# Swaps in a minibinder against a BMC domain-containing protein

The target was a BMC domain-containing protein from unclassified Caudoviricetes.

Target sequence: MMGRMQVKDVESTKRVLSMADDQSKLILTEALGSGVAVIEVAGSSYSAYASIVLDKESAVILGERLIEFGSQP

Starting binder sequence: SESLEEIKKRYIRMFRALTKDAGASFRDAAIIALVQLELGGMAGLSPEDKMKLFRLFKKDAEEILDELGATEEERREFDAVAKEFEEKLRQ

Folding the sequences together gives this model.
């Protein structure tokens, strides 16, 4: 293995999304088939940190709202 | 800046939330927590400090397995995930 971290969603066991700007980082990870995922958000210094466990229902609500926002003209 | 122990505590809290509170298997919780640890808590650390942090996490995660009564099969599944992660850190 090359030692690279998995930053794309395509593996047999997990799906990962990682996004960052110059001030913050967001990491969303699901274990495929588990029914749970985690979102972690941290500032650039990591002094501001939060994570939350999502179940399927919460994930659907969040995802629908994000799609609505992103679909706006 | 945070100590390795402070970083470890955040991911142990995540592991406990995934297992005890959300009912994920120890395998799936390890997959999630270790990805989050690698991409978040380990960012910018030396290879030596990444390994030290992983070992701190693993020790406390194993105590949670004991606390929650993990079966031998559940331990093997957790161990496989942890071993694969450790091998990645050594590369």
């Amino acid at each position: 293995m090359m030692g690279r971290m998995q930053v794309k969603d395509v593996e047999s066991t997990k799906r990962v999304l990682s996004m960052a700007d110059d001030q913050s980082k967001l990491i969303l990870t699901e274990a495929l088939g588990s029914g749970v995922a985690v979102i972690e958000v941290a500032g650039s210094s990591y002094s501001a940190y939060a994570s939350i466990v999502l179940d399927k229902e919460s994930a659907v609500i969040l995802g629908e709202r994000l799609i609505e926002f992103g679909s706006q003209p | 800046s945070e100590s390795l122990e402070e970083i470890k505590k955040r991911y142990i809290r995540m592991f406990r939330a995934l297992t005890k509170d959300a009912g994920a298997s120890f395998r799936d919780a390890a997959i999630i927590a270790l990805v989050q640890l690698e991409l978040g808590g380990m960012a910018g650390l030396s290879p030596e400090d990444k390994m030290k942090l992983f070992r701190l996490f693993k020790k406390d995660a194993e105590e949670i397995l004991d606390e929650l009564g993990a079966t031998e099969e559940e331990r093997r599944e957790f161990d496989a995930v942890a071993k694969e992660f450790e091998e990645k850190l050594r590369q």

All structures and binding effects described here were computed, not measured.

## Candidate 1: L18I + Q36R + Q91K

The starting binder received L18I + Q36R + Q91K, and the predicted outcome for binding was a large decline. In its first helix, L18 had rested on target V36, V38 and V53. In its second, Q36 had hydrogen-bonded to target T29 and the backbone of I27, while loop residue Q91 had no stable contact. The candidate could not be placed reliably on the target. A long arginine may have disrupted those hydrogen bonds, but no swap was isolated.

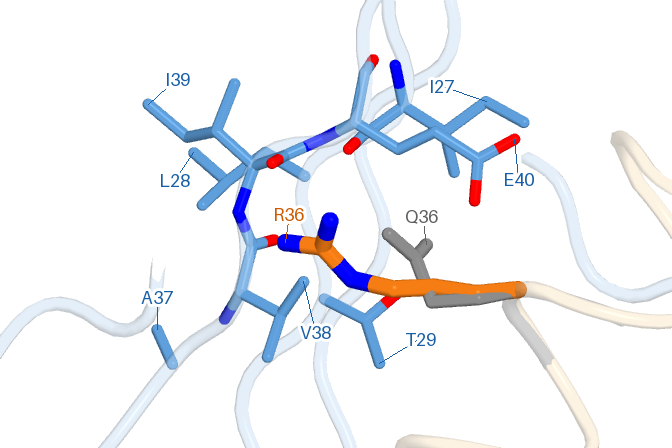
Q36R, laid onto the earlier design's pose near target I27, T29, V38 and E40, with the old side chain gray, the new one orange and target residues blue. Each close-up shows one of several predicted models, with close polar atoms joined by dashes; only those that persist from model to model count as bonds in the text.

## Candidate 2: R10N + R13K + Q36R

With R10N + R13K + Q36R swapped in, the design ended up a much weaker predicted binder than the start. Binder R10 had lain against target Y49, whereas R13, also in the first helix, had no lasting partner. No dependable complex emerged. Both candidates so far shared Q36R, which cast suspicion on it without clearing the other swaps.

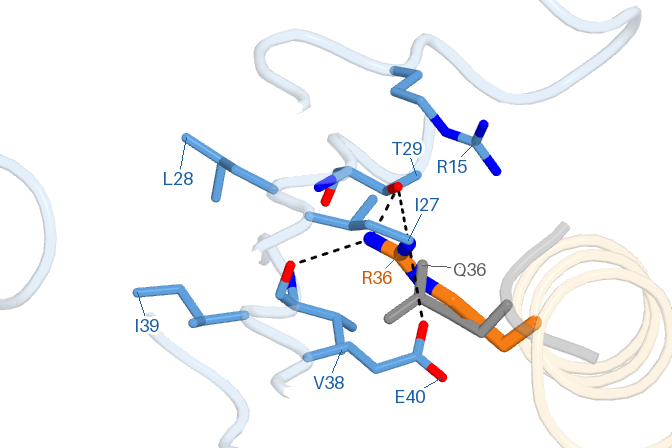
Q36R among target residues including I27, T29, V38 and E40.

## Candidate 3: E38A

The E38A variant was evaluated, and the computed verdict was strongly detrimental. Binder E38, in the second helix, had made no consistent contact with the target, yet alanine there left the binding mode uncertain. The contacts did not explain this result.

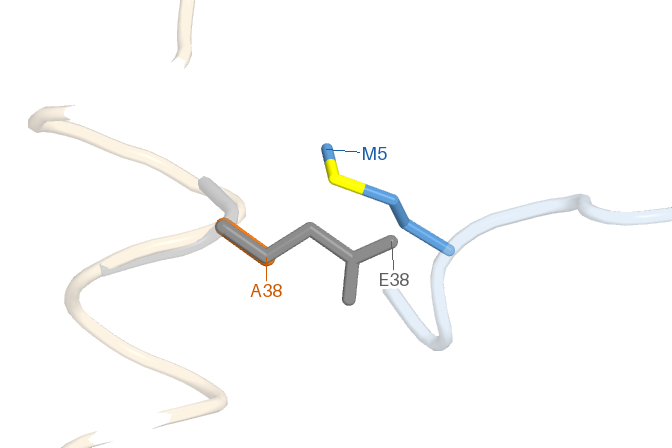
E38A, laid onto the earlier design's pose, with target M5.

## Candidate 4: I32L

I32L pushed predicted binding sharply downward. From the second helix, binder I32 had nestled against target strand residues T29, A31, V36 and V38. With leucine, no reliable bound arrangement remained. The two side chains have the same size and similar hydrophobicity but branch at different carbons, so this patch appeared to be selective for shape.

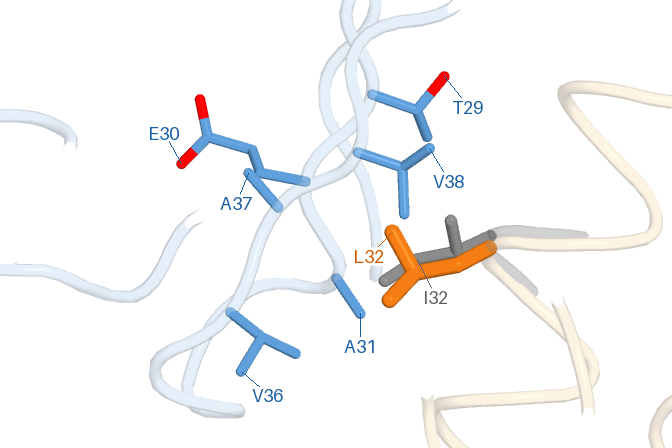
I32L beside target T29, A31, V36 and V38.

## Candidate 5: R27M + L39A + K88R

The swaps R27M + L39A + K88R were made, and the result was a steep decline in modelled binding. Binder L39, in the second helix, had leaned on target I27 and made a backbone hydrogen bond to K25. Binder R27 had only grazed target T13, and K88, in the fourth helix, had no regular partner. The candidate's placement was uncertain. Losing leucine's nonpolar bulk was one plausible cause, though it was not separated from the others.

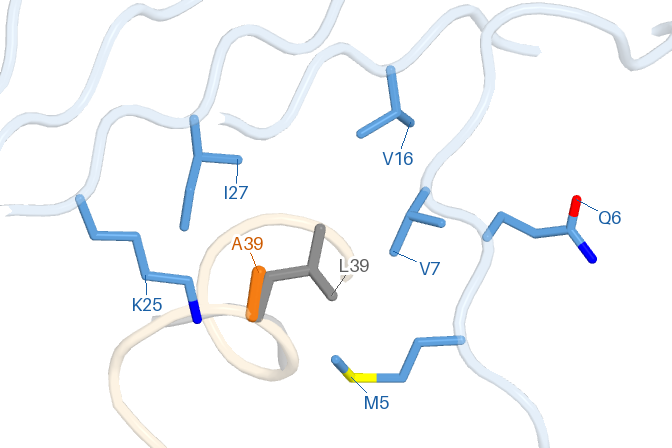
L39A, overlaid on the earlier design's pose, near target V16, K25 and I27.

## Candidate 6: E2V + L18F + L39V

Swapping in E2V + L18F + L39V left a binder expected to be far weaker than the start. Binder E2 had not engaged the target steadily, but both leucines had, and the candidate gave no trustworthy complex. Phenylalanine might have crowded target V36, V38 and V53, or the shorter valine might have covered target I27 poorly. The combined result could not distinguish these explanations.

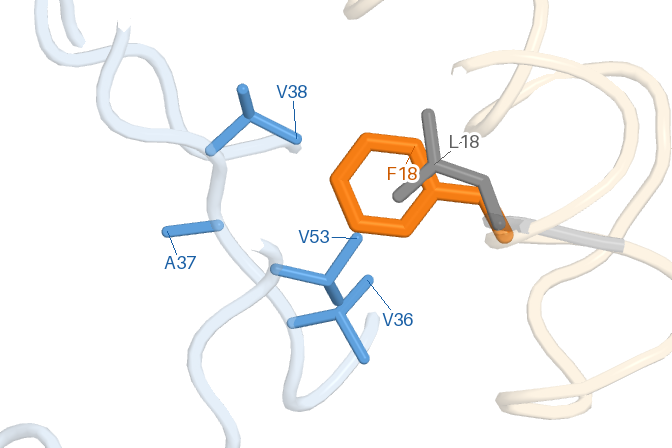
L18F, overlaid on the earlier design's pose, with target V36, A37, V38 and V53.

## Candidate 7: K88R

On its own, K88R was judged inconsequential for predicted binding. Neither lysine nor arginine at this fourth-helix position held a steady contact with the target, and the positive charge was preserved. This suggested that the decline in candidate 5 had come from R27M, L39A or both. The swap was not kept.

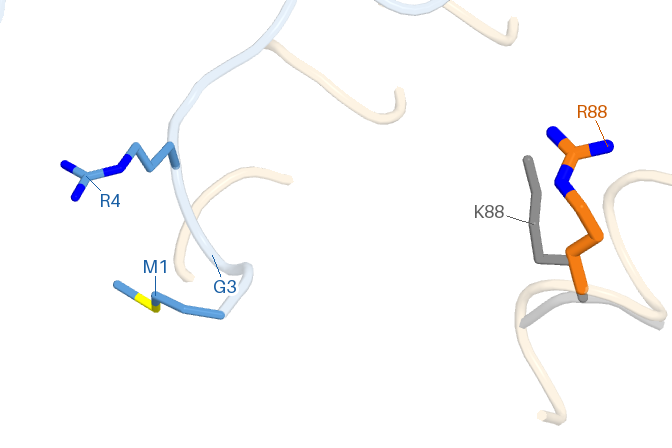
K88R with target M1, G3 and R4.

## Candidate 8: L39N

L39N moved computed binding downward. Like the binder's original leucine, asparagine touched target I27 and made the backbone hydrogen bond to K25, so no lost contact accounted for the decline. The likely difference was chemical: a backbone bond can survive a change of side chain, but a polar amide is a poorer neighbor for isoleucine than leucine is.

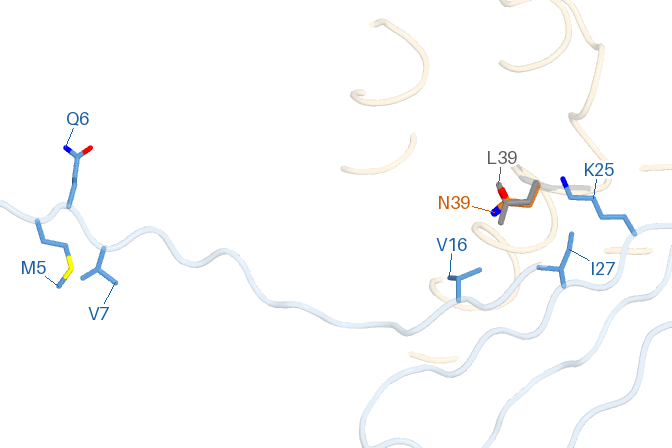
L39N near target V16, K25 and I27.

## Candidate 9: Q36E

Q36E was introduced into the starting design, still the current lead, and the predicted outcome was a large decline in binding. Binder Q36 had sat against target I27, T29 and V38, but the glutamate variant could not be positioned with confidence. Charged glutamate cannot donate a side-chain hydrogen bond as glutamine can, and target E40 lay nearby with the same charge. Either feature could have been costly in this version of the binder.

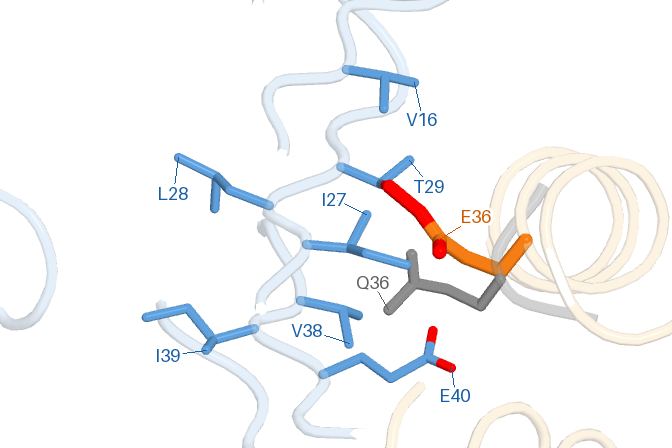
Q36E beside target I27, T29, V38 and E40.

## Candidate 10: R10F

With R10F swapped in, the design ended up a stronger predicted binder. Arginine at this first-helix position had contacted only target Y49, whereas phenylalanine lay against E40, Y49 and A50. Elsewhere, binder Q36 gained a hydrogen bond to target E40. A flat aromatic ring probably covered the surface around Y49 better than a flexible, charged chain had. This candidate became the current lead.

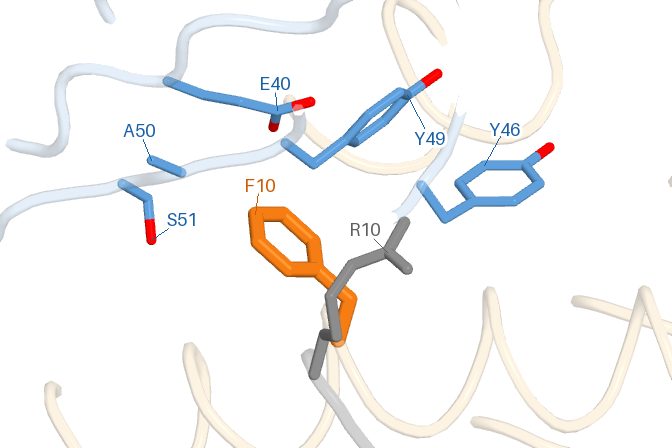
R10F with target E40, Y46, Y49, A50 and S51.

## Candidate 11: V35A

V35A was evaluated on top of R10F, and the verdict for predicted binding was beneficial. Binder V35, in the second helix, had touched target K14, V16 and T29. Alanine kept K14 and T29 but gave up V16, while binder I31 newly reached target A31. The smaller side chain may have let the helix settle better against the strands, and alanine also tends to stabilize helices more than valine does. The current lead now carried R10F + V35A.

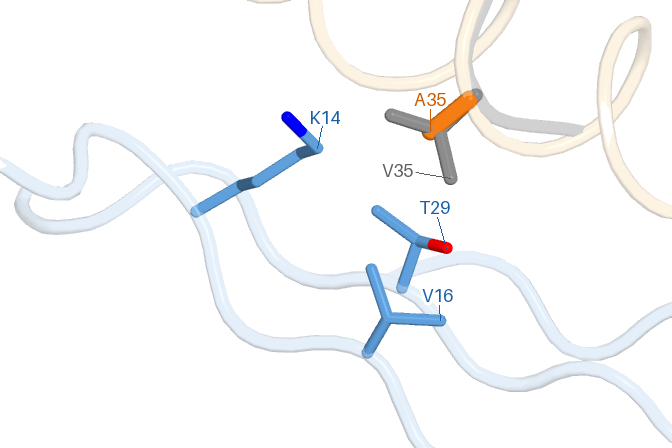
V35A facing target K14, V16 and T29.

## Candidate 12: A35M

A35M drove modelled binding far below that of the current lead. Binder A35 had fitted against target K14 and T29, whereas methionine yielded no convincing complex. Together with alanine's advantage over valine, this suggested a tight space where extra hydrophobic bulk got in the way. Alanine stayed.

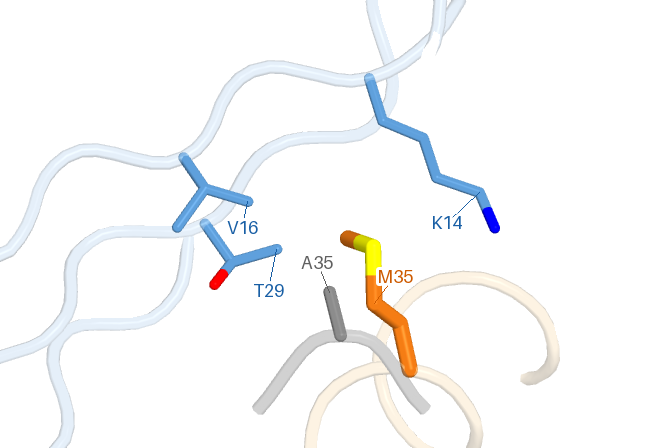
A35M facing target K14, V16 and T29.

## Candidate 13: Q36E

Q36E was made again, now alongside R10F + V35A, and the outcome was essentially no change in predicted binding. Glutamate lost the glutamine's hydrogen bonds to target E40 and the I27 backbone, and brought a like charge close to E40. However, it still touched target I27, T29 and V38, kept a hydrogen bond to T29, and added one to that residue's backbone.

The new bond may have offset the losses. The contrast with candidate 9 suggested that the improved surrounding interface could absorb a swap that the starting one could not. The current lead retained Q36.

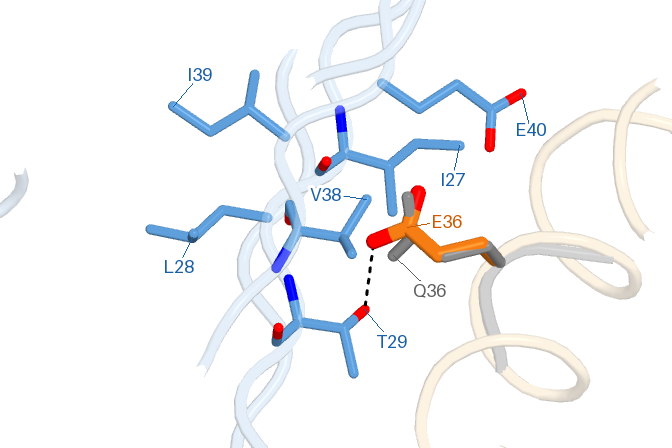
Q36E among target I27, T29, V38 and E40.

## Candidate 14: Q36T

Swapping in Q36T gave a much weaker predicted binder than the current lead. Threonine still touched target I27 and E40 and hydrogen-bonded to T29. It lost the packing against T29 and V38, along with the hydrogen bonds to E40 and the I27 backbone. Binder I32 gained a contact with target E30, which evidently did not compensate. Since glutamate had been tolerated in the same setting, short, branched threonine probably lacked the reach to fill this site.

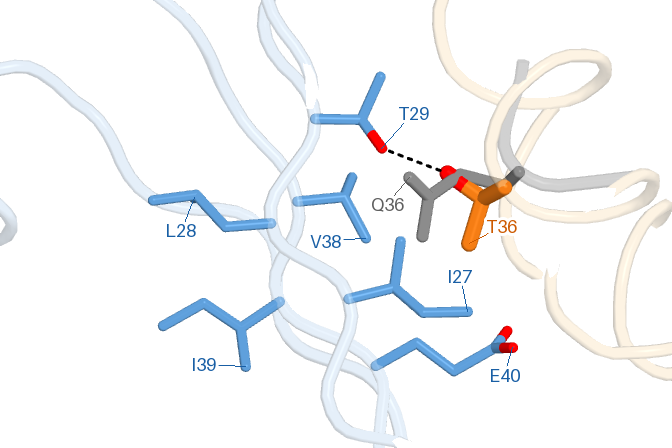
Q36T beside target I27, T29, V38 and E40.

## Candidate 15: I7M + Q36E + G44N

The I7M + Q36E + G44N variant was assessed, and the computed verdict was beneficial. In the binder's first helix, I7 had touched target Y46, and methionine reached both Y46 and Y49. Binder E36 lay against target I27, T29, V38 and E40 and hydrogen-bonded to T29 and its backbone, despite the like charge on E40. Binder loop position 44 had no stable contact before or after.

Because Q36E alone had been neutral, flexible methionine fitting against the tyrosine rings was a plausible source of the gain, but neither I7M nor G44N was tested alone. All three swaps passed into the current lead.

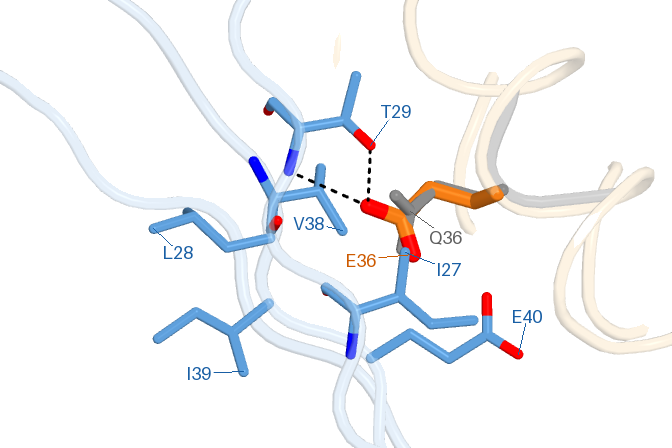
Q36E with target I27, T29, V38 and E40.

## Candidate 16: M7K + L18A + A35G

M7K + L18A + A35G sent expected binding steeply downward. In the current lead, M7 had contacted target Y46 and Y49, L18 had covered target V38 and V53, and A35 had touched target K14. The candidate had no well-defined position on the target. Lysine introduced a charge, alanine removed most of leucine's nonpolar surface, and glycine could have loosened the second helix. Any of these might have contributed, and none was kept.

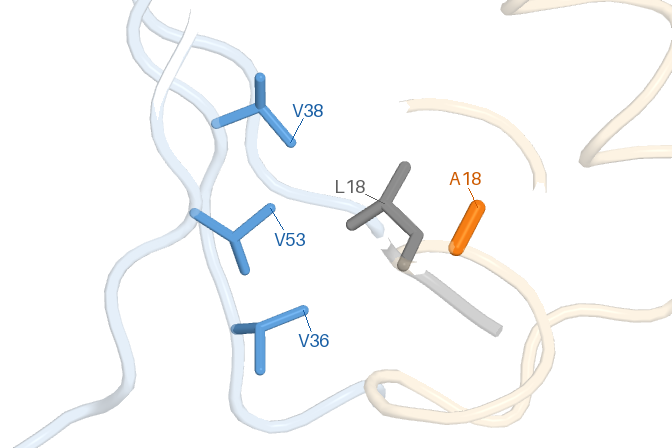
L18A opposite target V36, V38 and V53.

## The final design

The best design overall was candidate 15, which carried I7M + R10F + V35A + Q36E + G44N. It was predicted to bind far better than the start, and its interface was modelled with confidence.

Final binder sequence: SESLEEMKKFYIRMFRALTKDAGASFRDAAIIALAELELGGMANLSPEDKMKLFRLFKKDAEEILDELGATEEERREFDAVAKEFEEKLRQ

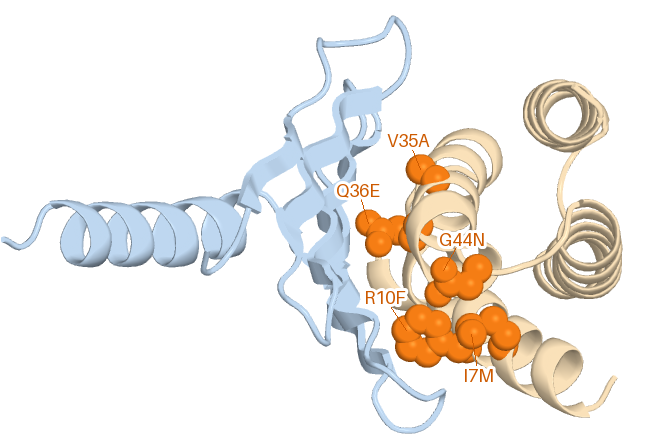
The whole final complex, with the target pale blue, the binder pale orange and the side chains that differ from the start as orange spheres.

## What this target wanted from a binder

The predictions favored two helices presenting mostly nonpolar side chains to the target's strands. On the first, they preferred aromatic F10 against target Y49 and its neighbors, and the best design placed M7 against Y46 and Y49. Binder M14 and L18 covered target V38, with L18 also reaching V53, and binder Y11 hydrogen-bonded to target E40. Y11 and M14 were never varied, and L18 changed only in combinations, all of which fared badly.

On the second helix, the predictions favored isoleucine at 32, small alanine at 35, and hydrophobic leucine at 39 against target I27. Position 36 appeared to need a polar side chain long enough to reach target V38 while hydrogen-bonding to T29. Glutamine served, and glutamate did so only once R10F + V35A were present.

The single swaps to avoid were I32L, A35M, Q36T, L39N and E38A, the last even though binder E38 had no steady target contact. Q36R also looked unfavorable, although it was only tried alongside other swaps.